Client: The target is Dopa 4,5-dioxygenase from Dikarya: MADPSLYTYPSPLQGYENLEPLPNEFSDDGKSFANPPSKTKSESYNTFVSPITNDRRGGFDIHIYYLQTDNDETKFAHALWERIRREFPELRIYRVWDKPIGPHPLAMFEVNVFTPEQFGAFIPWLVINRGPLSALIHPNTDEPERDHTQRATWMGQPLPLTLKMFKKRQ

The starting design is a 79-residue minibinder: GIDDLFAVFSSGAPAEELEAALDEINVIGADYIDIMPERLKRALAYVERRLAEGPDAEEAEKLQEAKDAIEFLLGKFER

In silico complex, binder last:
Amino acid sequence: MADPSLYTYPSPLQGYENLEPLPNEFSDDGKSFANPPSKTKSESYNTFVSPITNDRRGGFDIHIYYLQTDNDETKFAHALWERIRREFPELRIYRVWDKPIGPHPLAMFEVNVFTPEQFGAFIPWLVINRGPLSALIHPNTDEPERDHTQRATWMGQPLPLTLKMFKKRQ
Amino acid sequence: GIDDLFAVFSSGAPAEELEAALDEINVIGADYIDIMPERLKRALAYVERRLAEGPDAEEAEKLQEAKDAIEFLLGKFER
Repeated sequence: MADPSLYTYPSPLQGYENLEPLPNEFSDDGKSFANPPSKTKSESYNTFVSPITNDRRGGFDIHIYYLQTDNDETKFAHALWERIRREFPELRIYRVWDKPIGPHPLAMFEVNVFTPEQFGAFIPWLVINRGPLSALIHPNTDEPERDHTQRATWMGQPLPLTLKMFKKRQ
Repeated sequence: GIDDLFAVFSSGAPAEELEAALDEINVIGADYIDIMPERLKRALAYVERRLAEGPDAEEAEKLQEAKDAIEFLLGKFER
């Protein structure tokens, strides 16, 4: 069972508590809301922001899984791996593992992304091109268990990760 | 137990035996999280030393695979 404390977090409005709510004005389409303009763009456009560390592993890990006992999936995974290398040579990509390793319940390979621009290009591309394979997207912070649970995003079928190695010891 | 598996990384055993030990460490290591970072760092240093000694191509390839697996596991157990 997931630790309930992994799903506690500050209010999204932390730091904005003393401001008036934004007006409920519609844009020209009569359905979407008009947002007041801002003098500056969010820092999130320029870099992965705290708590994402964005160090040697980058800001996000993407794990792409395949059934290693299925010849067609294995072949597809290796083809996708090569295609990612051809399309996105600037992303860090690791060997195709042919068996489960660490927390991962299936064979997989890993891609790291280092900027919002890389994330914004790679993720939609992967949505379209991943075929039958599941993918895990998680940030890198100083809270690895939370990163693999509350902060995880799955493409396709989610898989059960082995979380035991992320538990802190007393 | 796990100490017997890590003992392989000081024995002079062929790289194939290091890989076999790592396969088992991968399976049971989560039960020993308190010692895994230290043990994996020592195993990494050993494999790096073996690589620096200039093994033949086949042995070097297996040692590199072992290094990659140790580094992967170390990254997960350190956070």

How does it sit?

Consultant: The structures and outcomes here are a model's predictions, plausible but not verified by measurement. In binder helix 2, D23 and D31 pair with target K99 and K164, while N26 meets the target loop around I101. Helix 3 lies against target K167 and R169, and helix 4 runs across target R95, W97, P103 and M165.

Client: What does D3->E do?

Consultant: Binder D3, in helix 1, has no lasting contact with the target. Predicted affinity is essentially unchanged, so the starting design remains the parent, the best so far. Glutamate keeps the charge and likewise finds no steady partner.

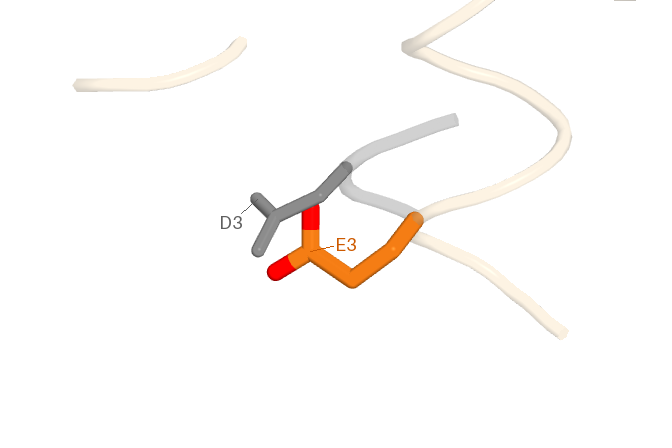
D3->E, with the old side chain gray and the new one orange; target residues, otherwise blue, are too distant to appear. Dashes in these pictures mark polar contacts in a single prediction; only those that persist from model to model count as bonds in the text.

Client: And I33->T, in helix 3?

Consultant: The isoleucine rests against target K167 and R169. The variant comes out about level in the prediction and is not kept. Threonine touches target M165 instead, while binder D34 loses target R169, so the changes may offset each other.

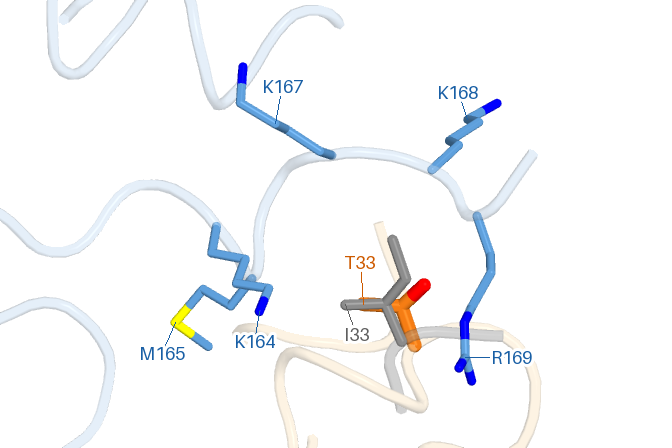
I33->T, with target M165, K167 and R169.

Client: What about N26->L?

Consultant: Binder N26 hydrogen-bonds to the backbone of target P100 and G102 and leans on I101. The mutation is predicted to weaken binding greatly, leaving no reliable placement for the binder. Leucine is similar in size, but its side chain cannot form hydrogen bonds, which probably explains the loss.

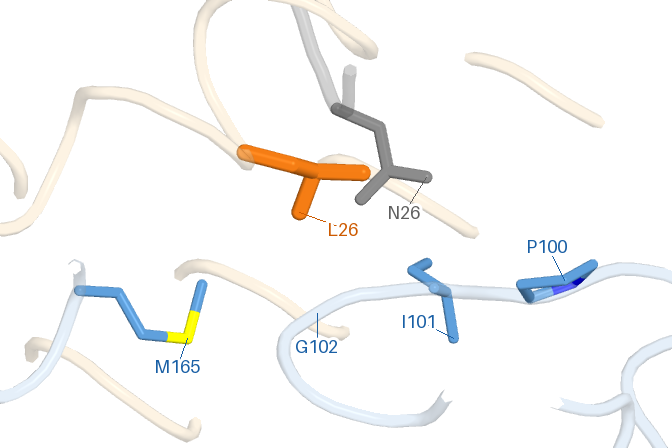
N26->L, with target P100, I101 and G102.

Client: How does F6->N with F72->Y fare?

Consultant: Binder F6, in helix 1, has no stable target contact, while F72, in helix 4, nestles among target W97, I101, H104 and M108. Predicted affinity decreases sharply, and the binding arrangement becomes uncertain. The added hydroxyl may suit that largely nonpolar pocket poorly, or losing F6 may destabilize the binder's fold; this pair cannot tell us which.

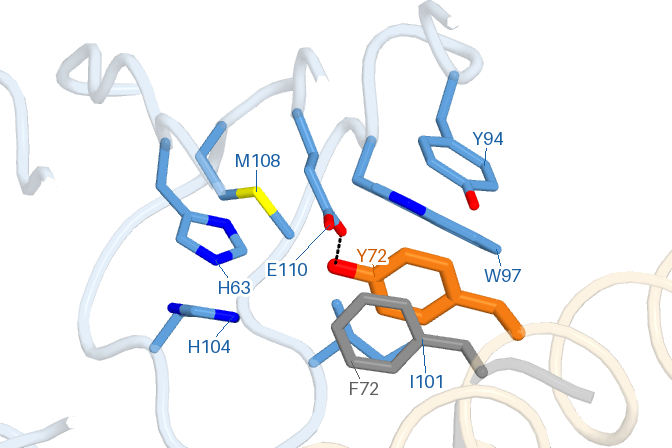
F72->Y, with target W97, I101, H104 and M108.

Client: What happens with D34->Q?

Consultant: Binder D34, in helix 3, lies against target R169. This variant comes out far behind in the prediction, with no dependable bound structure. Negative charge may help near that basic stretch of the target, but the contact alone does not explain the drop, since I33->T loses it harmlessly.

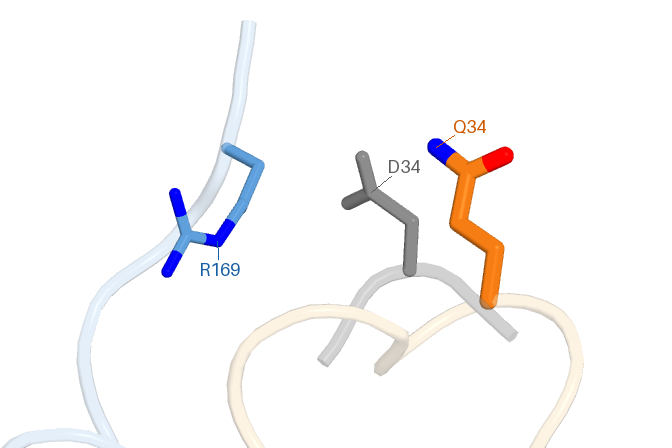
D34->Q, with target R169.

Client: And E65->Y, in helix 4?

Consultant: The glutamate only grazes target R95. The mutation is predicted to strengthen binding, and this variant becomes the parent. Tyrosine lies against target R95, W97 and K99 and hydrogen-bonds to D98, so its broad ring and polar tip probably both help. Elsewhere, binder E19 gains a salt bridge to target K99, and binder D34 lets go of target R169.

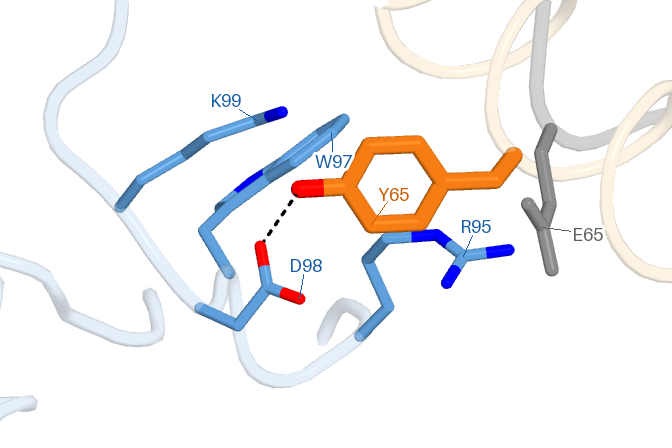
E65->Y, with target R95, W97, D98 and K99.

Client: On that parent, what does N26->Y do?

Consultant: Here binder N26 touches target I101 and hydrogen-bonds to the backbone of G102. Predicted affinity decreases steeply, and the parent stays. There is no trustworthy complex to inspect, but together with the leucine result, this suggests the target loop needs a compact polar partner.

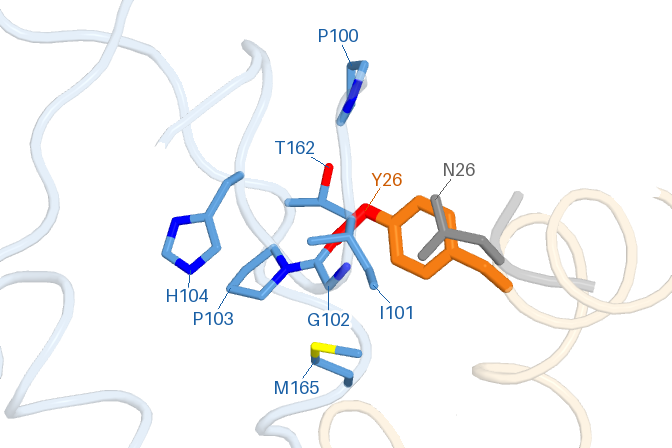
N26->Y, with target P100, I101, G102 and P103.

Client: What about F72->Y together with L73->E?

Consultant: Binder F72 occupies the pocket beside target W97, and its neighbour L73 just brushes target I101 and G102. The pair is predicted to weaken binding severely, and no convincing placement emerges. The hydroxyl may be responsible, or glutamate may bring charge into nonpolar surroundings. Both variants containing F72->Y fare badly, but neither isolates it.

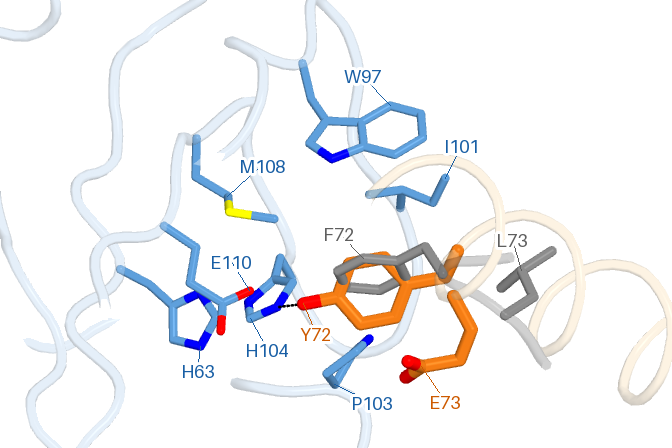
F72->Y and L73->E, with target W97, I101, H104 and M108.

Client: And K76->Y?

Consultant: Binder K76, in helix 4, touches target P103 and M165, with its positive charge near that of target R57. The variant comes out ahead in the prediction and is carried forward. Tyrosine keeps P103 and M165, adds target F166 and hydrogen-bonds to target H104. An uncharged side chain probably suits this greasy patch better. Binder I33 also reaches target M165, although binder R79 now approaches the similarly charged target R57.

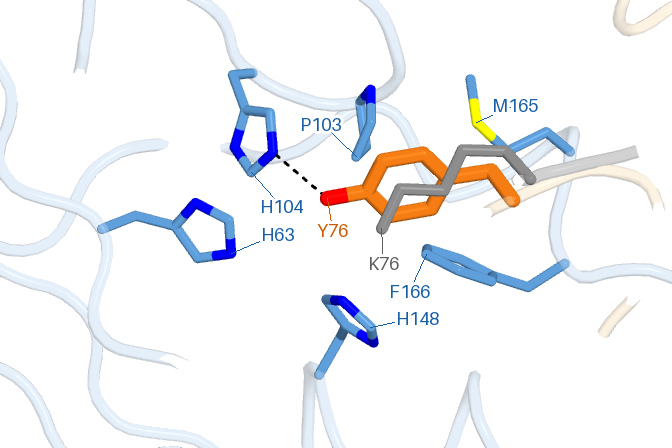
K76->Y, with target P103, H104, M165 and F166.

Client: How about Y65->Q with R79->Y?

Consultant: Binder Y65 contacts target R95, W97 and D98. Binder R79, in the terminal loop, sits near target R57, touches P144 and forms a salt bridge with D61. Predicted affinity decreases, so neither mutation stays. Glutamine scarcely reaches R95, the new tyrosine retains only P144, and binder E19 loses target K99. Lost ring packing and lost salt bridges could each contribute.

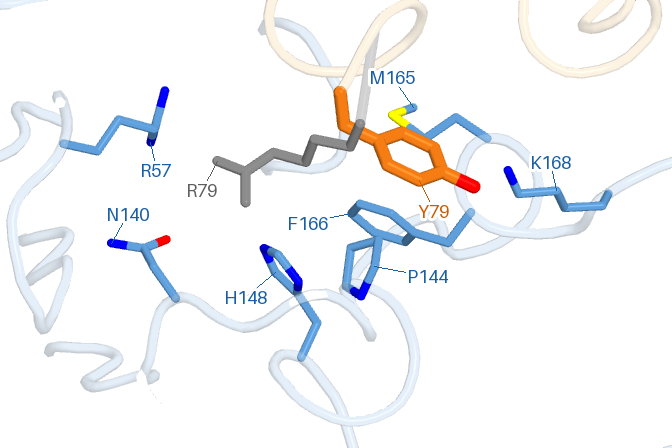
R79->Y, with target R57, N140, P144 and H148.

Client: What does D31->E change?

Consultant: Binder D31, in helix 2, forms a salt bridge with target K164. Predicted binding holds about steady, and the parent keeps aspartate. Glutamate preserves the bridge and adds some packing against the same lysine, suggesting that either length of acid serves.

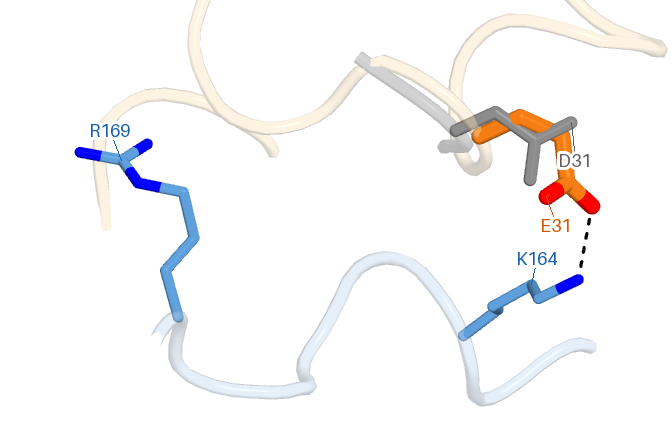
D31->E, with target K164 and R169.

Client: And E19->I with Y76->V?

Consultant: Binder E19, in helix 2, pairs with target K99, while binder Y76 covers target P103, M165 and F166 and hydrogen-bonds to H104. Predicted affinity increases, and both mutations enter the parent. Isoleucine only skims K99, and valine keeps the nonpolar contacts without the hydrogen bond. Those polar interactions therefore look dispensable, but the contacts do not explain the gain, and neither mutation can take sole credit.

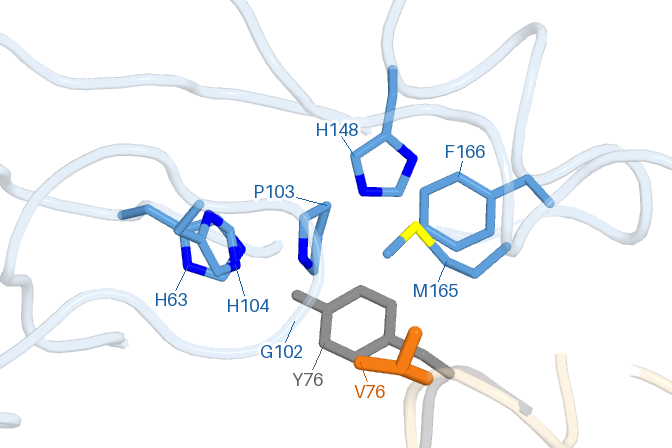
Y76->V, with target P103, H104, M165 and F166.

Client: What about D68->T, in helix 4?

Consultant: The aspartate rests against target R95 and W97 and forms a salt bridge with that arginine. This variant comes out behind in the prediction and is set aside. Threonine retains only W97, so losing the bridge is a likely cause. Meanwhile, binder I33 shifts from target M165 to K167, and binder P37 meets target R169.

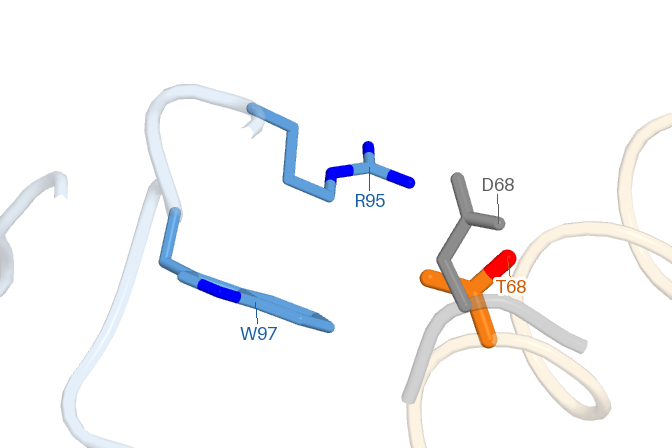
D68->T, with target R95 and W97.

Client: And D68->Y?

Consultant: It replaces the same aspartate beside target R95 and W97. The mutation is predicted to weaken binding, so the parent stands. Tyrosine touches R95 but has neither the salt bridge nor the W97 contact. With both a small and a large neutral residue falling short, charge seems to matter here.

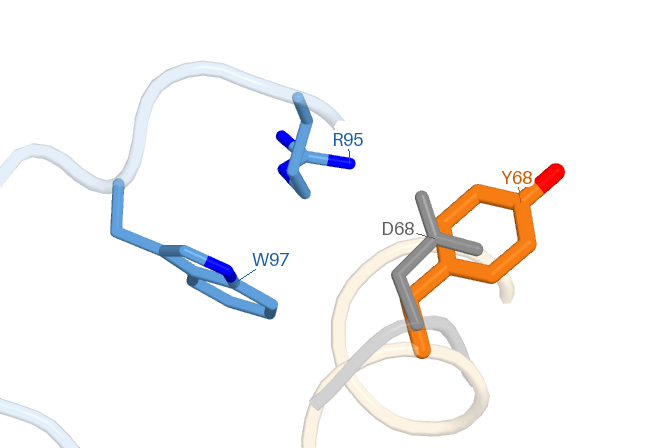
D68->Y, with target R95 and W97.

Client: How does A69->E fare?

Consultant: Binder A69, in helix 4, sits against target W97. Predicted affinity hardly moves, and alanine stays. Glutamate keeps W97, reaches target I101 and pairs with target K99, while binder R79 gains target F166. The cost of stripping water from the acid may cancel those additions.

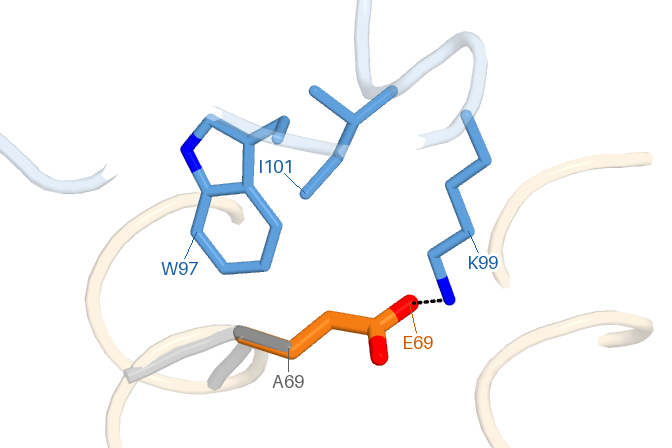
A69->E, with target W97, K99 and I101.

Client: Which design ranks best overall?

Consultant: The one carrying E19->I, E65->Y and K76->V, which comes out far ahead of the start in the prediction, with a confidently modelled interface: GIDDLFAVFSSGAPAEELIAALDEINVIGADYIDIMPERLKRALAYVERRLAEGPDAEEAEKLQYAKDAIEFLLGVFER

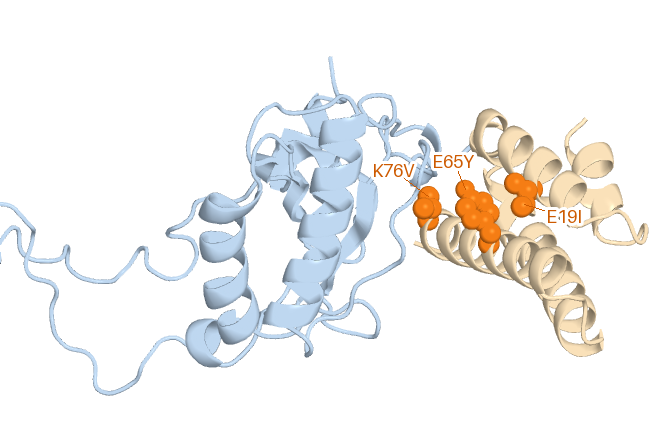
The final complex, with the target pale blue, the binder pale orange and the side chains from E19->I, E65->Y and K76->V as orange spheres.

Client: So what does this target want from a binder?

Consultant: Along binder helix 4, the predictions favor tyrosine at 65 against target R95, W97 and D98, aspartate at 68 paired with target R95, and an uncharged residue such as valine or tyrosine at 76 over target P103, M165 and F166. They also favor keeping binder F72 in the pocket by target W97, though that evidence comes from paired mutations.

Elsewhere on the binder, they favor asparagine at 26 for the target's loop backbone, either acid at 31 for target K164, and aspartate at 34, for less clear reasons. They argue against leucine or tyrosine at 26, neutral replacements at 68 and lysine at 76. Extra contacts alone, as with glutamate at 69, need not raise predicted affinity.